The starting design was a 77-residue minibinder modelled against a CheW-like domain-containing protein from Trichococcus, with its third strand lying alongside a strand of the target. Structures and changes in binding alike were computed, and nothing was measured at the bench.

Target: MKKFIVFICSQQQFAIPIEIIEKILPLGKATLIPEASPYVAGVIQYNGDTMPIVDLSKRLFDNEMEITELSKIIVVSDNDLRFGIAVDSVVSVSEFDEELPTVNGNVENKVQYIEHLFKTDTDIIIHIDINALFHPDGREELVALNG

Starting design: MSEKLEKLLEEVKKGVVINPDDPNEFTVDGYTYKYYPEFGSIYFQGSKLSPKAKEYTEEFQSFSDEETKEFVKRLNQ

This is the structural model for those sequences.
């Protein structure tokens, strides 16, 4: 069993492991970057550095995000990249079993970032691998916006 | 502390059970919540979000980090 942050984008519930999360911030104004990918909402200053913000609804569904007082930035990082994901709201911290079968329905690798579908009594929660969210050139774009 | 936060604190304190092993974790109306100082907010700790649990969750998520810290401090007094 492992702890996950459960959040909402475009009326769907998603989960990422709490261990990759550095901080959760209110969604504020971001500086727009000319010619950035459509899902790059902009950049913000974070701990003295520039950090890109990804509009997750735009990335996953090509939908416009509904910004409210519940909207958050989830700051995630690995060795090479720190970025924020903008989400409609954060729901819970929940435990799920990672030993469940992974989604093997990724024909032609179209949905590579989906690890599991966690089922509750009433809901399906989509466990995404944030590191698989971008093609290599999309990841390079985000790395270039880190500073 | 805001009038909204004061009212919620009074409501929650009426039936709250604080985890004796974790002062950041509490149960109210059968729903368990935990304050994560590293994230600055209180999060629901279950897998089923009933209408009442959703109502509390949205209230907690509307607080600033400082309001949340004060809420938890006063809940433990």
């Amino acid at each position: 069993m492992k702890k996950f942050i459960v959040f909402i984008c475009s009326q769907q519930q998603f989960a990422i492991p709490i261990e990759i999360i550095e901080k959760i911030l209110p969604l504020g104004k971001a500086t727009l970057i000319p010619e950035a990918s459509p899902y790059v909402a902009g950049v913000i200053q974070y701990n003295g550095d520039t950090m890109p913000i990804v509009d997750l609804s735009k990335r996953l569904f090509d939908n416009e995000m509904e910004i409210t007082e519940l909207s958050k930035i989830i700051v995630v990082s690995d060795n090479d990249l720190r970025f924020g994901i903008a989400v409609d709201s954060v729901v819970s911290v929940s435990e799920f079993d990672e030993e469940l079968p992974t989604v093997n329905g990724n024909v032609e690798n179209k949905v590579q970032y989906i690890e599991h579908l966690f089922k509750t009594d009433t809901d399906i929660i989509i466990h995404i691998d944030i590191n698989a969210l971008f093609h290599p050139d999309g990841r390079e774009e985000l790395v270039a916006l880190n500073g | 502390m805001s009038e909204k936060l004061e009212k919620l604190l009074e409501e929650v304190k009426k039936g709250v059970v604080i985890n004796p092993d974790d002062p950041n974790e509490f149960t109210v109306d059968g729903y368990t919540y935990k304050y994560y100082p590293e994230f600055g907010s209180i999060y629901f700790q279950g897998s089923k979000l009933s209408p009442k649990a959703k109502e509390y969750t949205e209230e907690f998520q509307s607080f600033s980090d400082e309001e949340t810290k004060e809420f938890v401090k006063r809940l433990n007094q």

The binder's F44 paired backbone to backbone with target V93, while its Y36, Y43, F44 and L49 covered the target strand from V90 to V93. To one side, binder F39 reached from a loop to target I18, I21, K23 and I24. The binder's second helix placed E58 against target L70 and Q61 against target K72.

The first variant, F39L, replaced the ring that lay across target I18, I21, K23 and I24. Predicted binding improved, and this became the working design. The leucine kept only I18 and I21 of those partners in this model, so a compact aliphatic side chain may fit the isoleucine patch better than a broad ring does.

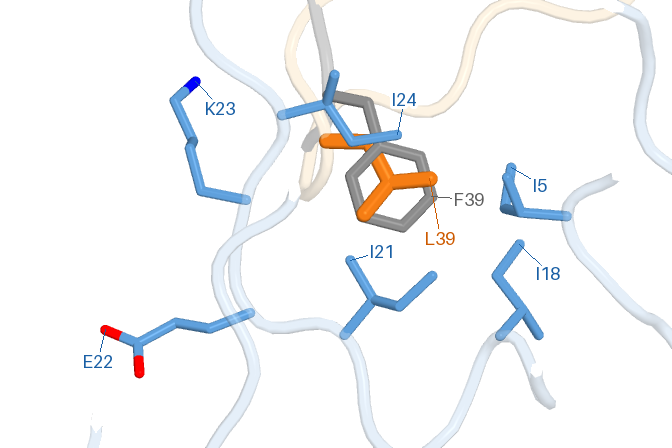
F39L beside target I18, I21, K23 and I24, with the old side chain gray, the new one orange and the target's residues blue. Here and below, any dashes link polar atoms that lie close in one sampled model; a bond that most other predictions lack is treated as absent in the text.

Y43L+T57Y changed a strand tyrosine that rested on target I24, V90 and V93, and a helix threonine that only grazed target V90 and V91. The pair scored above the working design and was carried forward. L43 held on to I24 and V93, while Y57 covered both V90 and V91 and hydrogen-bonded to the V90 backbone. Binder Q61 also settled against target K72. The helix seems to have taken over V90 from the strand, though the gain cannot be divided between the edits.

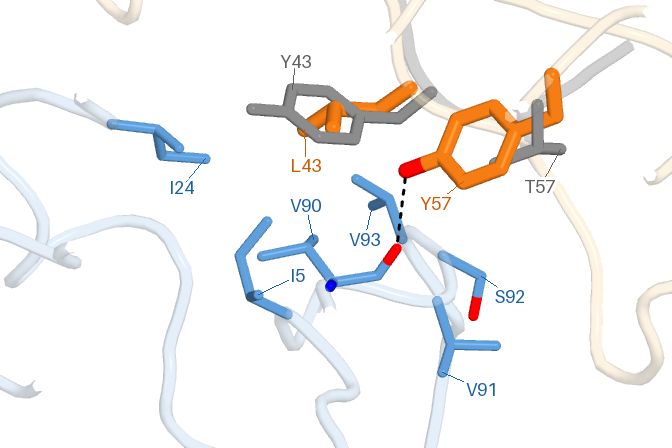
Y43L+T57Y with target I24, V90, V91 and V93.

Y57D exchanged that new tyrosine, with its hydrogen bond and its cover of target V90 and V91, for an aspartate. Predicted binding fell sharply, and Y57 stayed. The binder could no longer be placed reliably, probably because a short, charged side chain can neither shield the valines nor reach the backbone as tyrosine does.

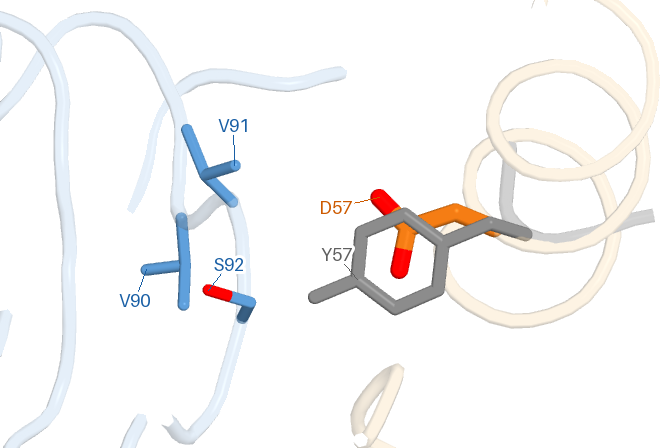
Y57D laid onto the earlier design's pose, with target V90, V91 and S92.

E58D shortened the acidic side chain lying against target L70 by one methylene. This was computed to be favorable and joined the working design. Aspartate touched the same leucine, so the contacts do not explain the gain.

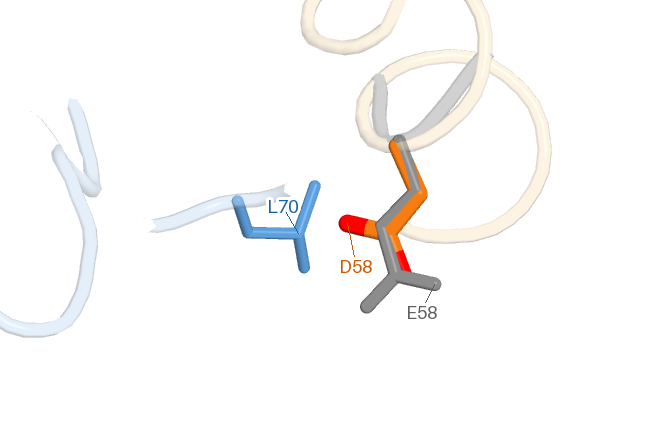
E58D next to target L70.

E38D+T68S combined a loop position that by now only brushed target E22 and K23 with a third-helix position that had no consistent target contact. The variant was predicted to strengthen binding, and both edits were kept. Neither new residue engaged the target any more than the old one had, leaving both the cause and the responsible edit unclear.

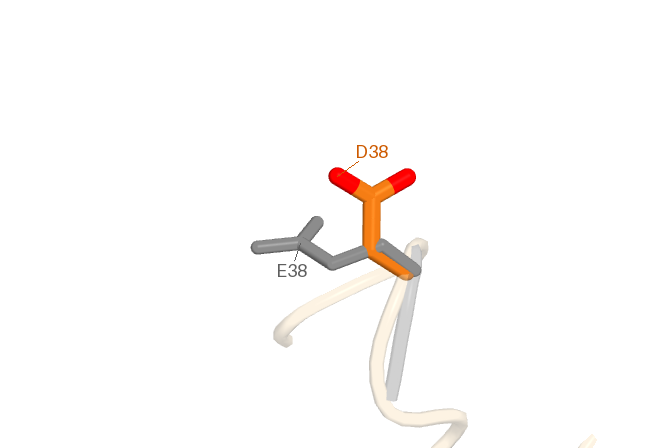
E38D, with no target residue near enough to be drawn.

In F44I+D65A, the phenylalanine had rested on target S92 and paired with the V93 backbone, while the aspartate had a salt bridge to target K23 in the working design. The variant scored far below that design and was dropped. I44 preserved both contacts, but the salt bridge vanished, as did binder L49's contact with target V91 and binder Y57's hydrogen bond. Losing the charge pair, the ring or both could have loosened the interface.

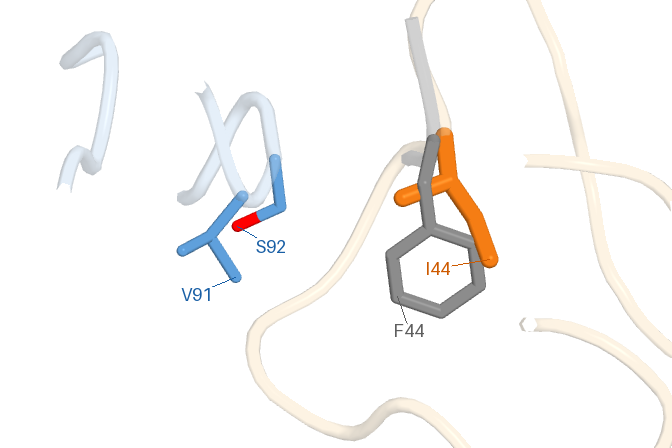
F44I with target V91 and S92.

L39Q+L49R made two loop leucines polar. L39 by this stage touched target I18, I21 and I24 and shared a backbone hydrogen bond with I24, while L49 lay on target V91. Predicted binding was greatly reduced, so both leucines remained. No dependable binding arrangement emerged, plausibly because an amide and a charge are poor partners for these greasy surfaces, although either edit might have been enough.

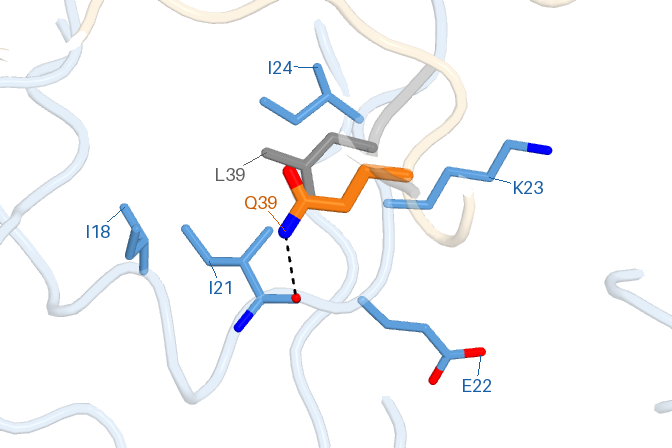
L39Q among target I18, I21, K23 and I24.

D58E returned the aspartate beside target L70 to its original glutamate. The reversal was predicted to weaken binding and was not adopted. The L70 contact again persisted, so the preference for aspartate held in both directions without an evident structural cause.

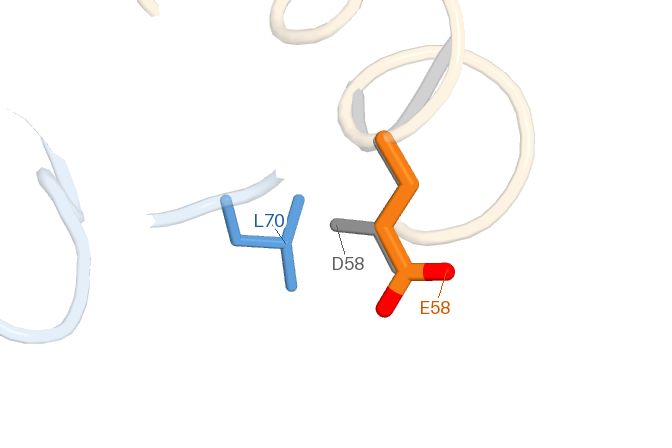
D58E beside target L70.

Q45Y+Y57W enlarged a glutamine lying on target V93 and the tyrosine that touched target V91 and bonded to the V90 backbone. The combination was computed to be strongly unfavorable and was set aside. Yet Y45 kept V93, reached target K3 and hydrogen-bonded to target E95, while W57 retained the backbone bond and covered both V90 and V91. Binder Q61 also picked up target L70. These contacts do not account for the loss, and they show that touching more of the target need not improve the prediction.

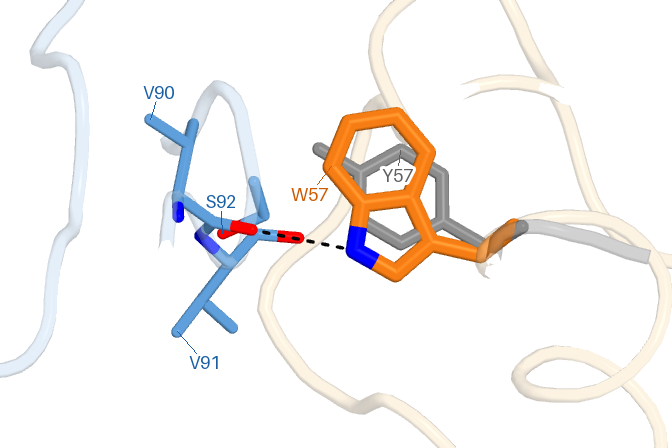
Y57W against target V90, V91 and S92.

F44H+L49I altered the phenylalanine over target S92 and the leucine on target V91. It scored well below the working design, which was left unchanged. Both replacements kept their contacts, including the backbone pairing with target V93. A more polar ring or a β-branched side chain might fit less snugly, but the contacts themselves offer no explanation.

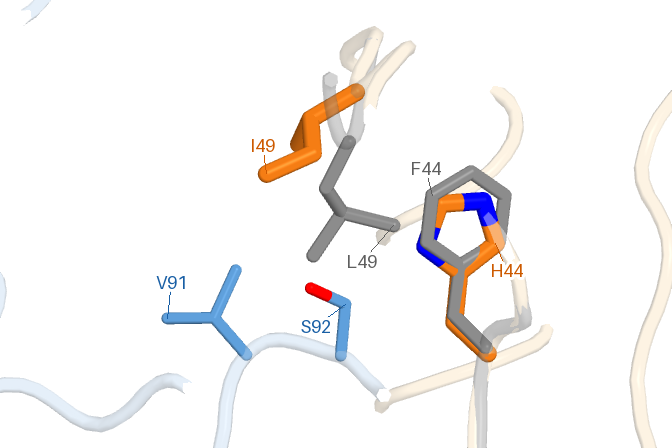
F44H+L49I with target V91 and S92.

L43F put a ring back where leucine sat against target I24 and V93. Predicted binding was reduced, and leucine was retained. The phenylalanine added target V90, but binder L39 lost its side-chain contact with target I24. A ring here may crowd its neighbors, which would also fit the earlier gain when tyrosine was removed as part of a pair.

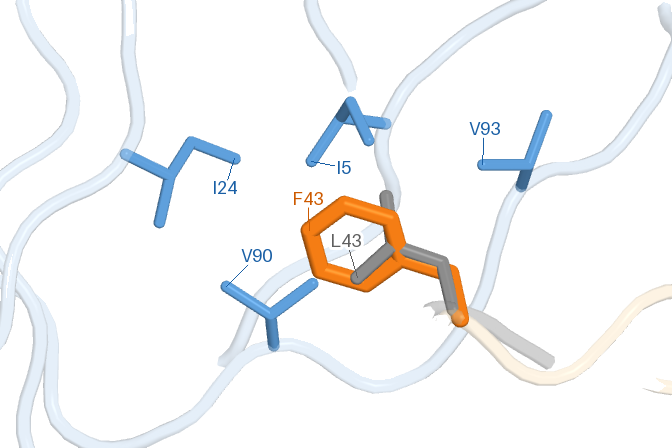
L43F with target I5, I24, V90 and V93.

G40F+L49N added a ring at a glycine that just skimmed target K23 and swapped the leucine on target V91 for asparagine. The edits were predicted to weaken binding severely and were discarded. The complex had no well-defined arrangement. Bulk at position 40 and polarity at position 49 are both plausible causes, and this variant cannot separate them.

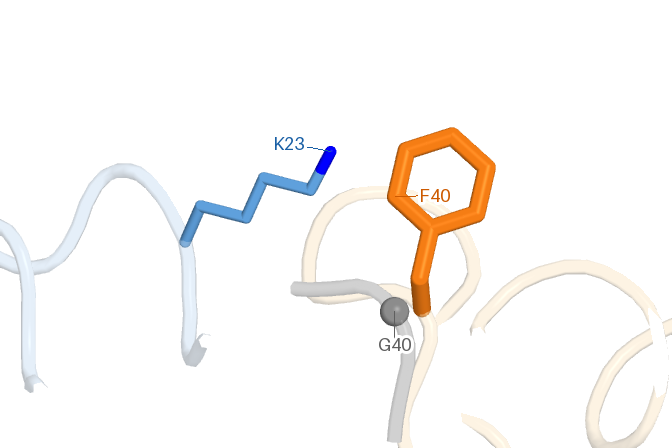
G40F near target K23.

G40Y changed only that glycine at the edge of target K23. The result was a large drop in predicted binding, so G40 stayed. Tyrosine did lie against the lysine, but neighboring binder L39 lost both its side-chain contact and its backbone hydrogen bond with target I24. A side chain at position 40 appears to push or bend the loop away from the target.

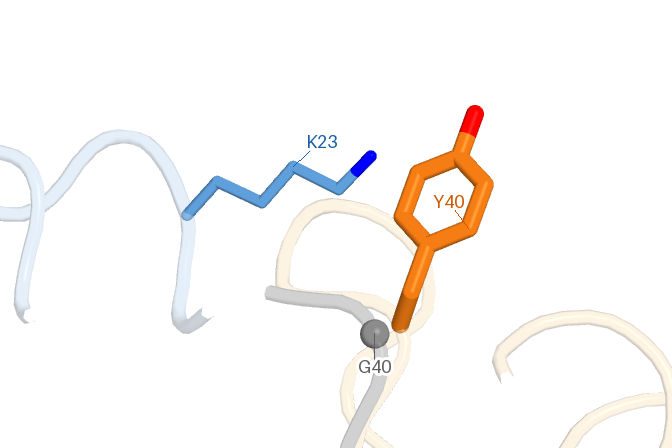
G40Y alongside target K23.

F44T+K48R replaced the phenylalanine on target S92 and a loop lysine that scarcely reached target T122. This variant scored far below the working design and was not kept. T44 maintained the S92 contact and strand pairing, R48 remained peripheral, and binder Y57 gained a hydrogen bond to the target V91 backbone. However, binder L43, G46 and L49 lost contacts with target I24, S94 and V91, respectively. The phenylalanine may brace this region, though it was never changed alone.

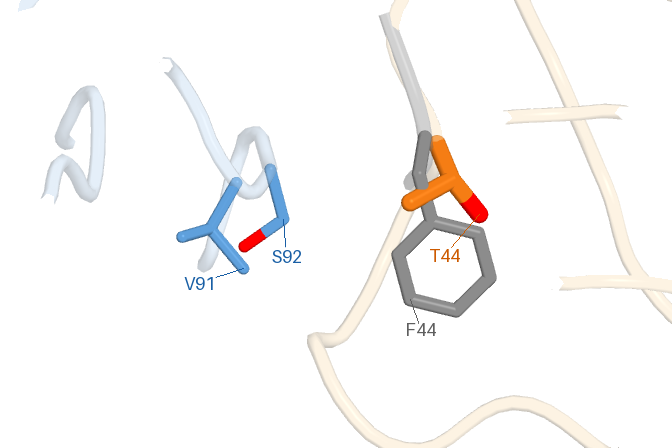
F44T with target V91 and S92.

G46M+L49F involved a loop glycine whose backbone hydrogen-bonded to target S92, V93 and S94, along with the leucine on target V91. The pair was computed to be highly unfavorable, and the working design stood. The binder had no reliable placement, suggesting that this closely fitted loop could not take the extra bulk at one or both sites.

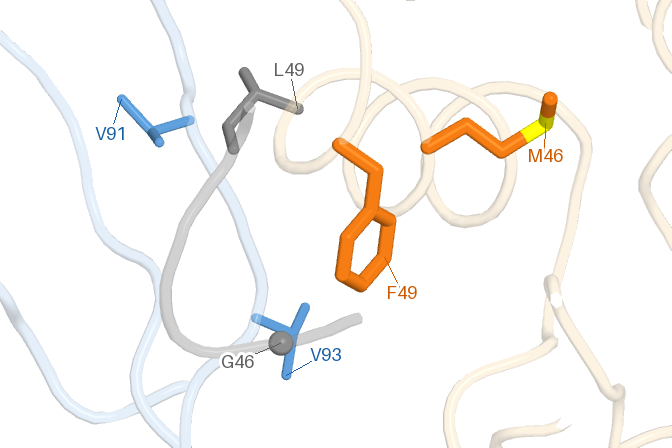
G46M+L49F laid onto the earlier design's pose, with target V91 and V93.

G46V changed the same glycine, bonded to target S92 through S94, on its own. Predicted binding was again much reduced, and the edit was rejected. Valine alone was enough to leave the pose uncertain. Glycine can adopt backbone angles that are costly for other residues, especially β-branched ones, and the loop may need that freedom to present its hydrogen bonds.

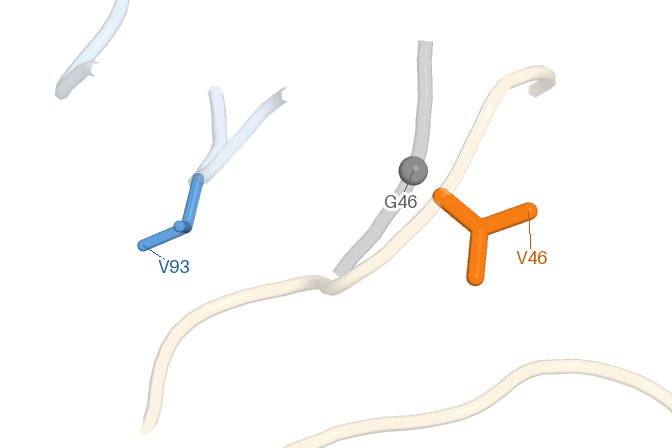
G46V near target V93.

G46Q put a flexible, polar side chain on that backbone beside target S92 through S94. It scored far below the working design, and glycine was kept. Only the bond to S94 survived, and binder Q45 lost its contact with target V93. Since unbranched and branched side chains both fared badly, the likely requirement is glycine's small size or backbone freedom.

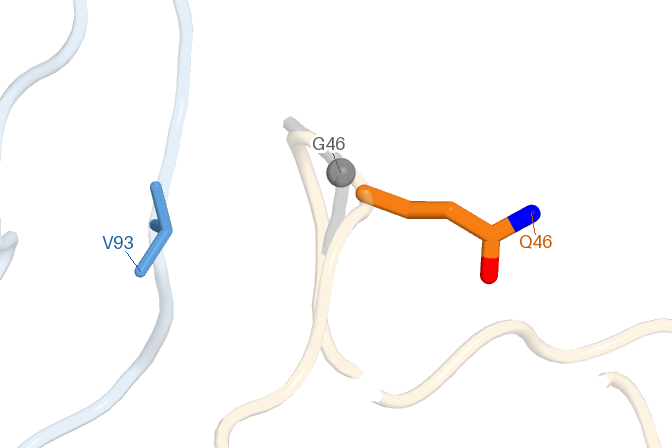
G46Q near target V93.

G40E offered a negative charge at the glycine that brushed target K23. The edit was predicted to weaken binding, though less than tyrosine had, and was not carried forward. The glutamate formed a salt bridge with K23, but binder L39 again lost its side-chain contact and backbone bond with target I24. The charge pair apparently could not repay that disruption.

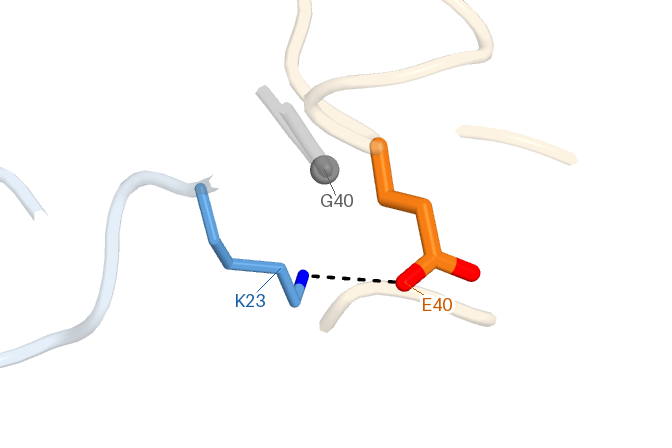
G40E beside target K23.

The best design overall carried E38D+F39L+Y43L+T57Y+E58D+T68S. It scored far above the starting design, and its interface was predicted with confidence.

Final design: MSEKLEKLLEEVKKGVVINPDDPNEFTVDGYTYKYYPDLGSILFQGSKLSPKAKEYYDEFQSFSDEESKEFVKRLNQ

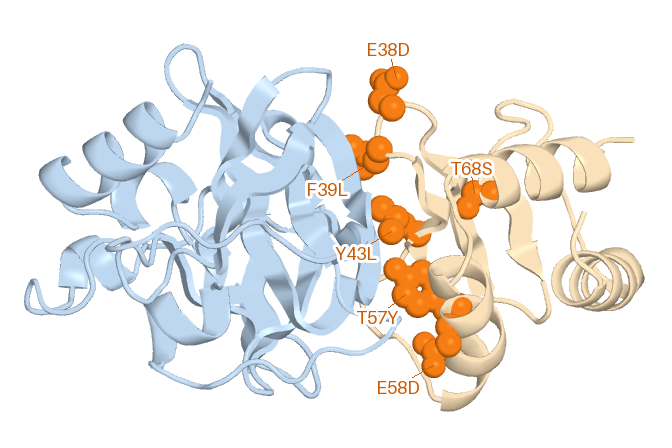
The final complex, with the target pale blue, the binder pale orange and the side chains that differ from the start shown as orange spheres.

The predictions favor a binder that pairs its backbone with the target at V93 and I24 and covers the nearby hydrophobic residues with moderately sized side chains. On the binder, that means leucine at 39 for target I18, I21 and I24, leucine at 43 for target I24 and V93, and tyrosine at 57 to cover target V91 and bond to the V90 backbone. Glycine is favored at 46, where the backbone meets target S92 through S94, and at 40, where it seems to protect the neighboring contact with target I24. Aspartate is preferred to glutamate at 58, beside target L70. Binder F44 on target S92, L49 on target V91 and D65 opposite target K23 look worth keeping, although they were only changed in pairs. The predictions argue against side chains at either glycine, phenylalanine at 39 or 43, a short acidic residue at 57, and new contacts gained at the expense of the backbone hydrogen bonds.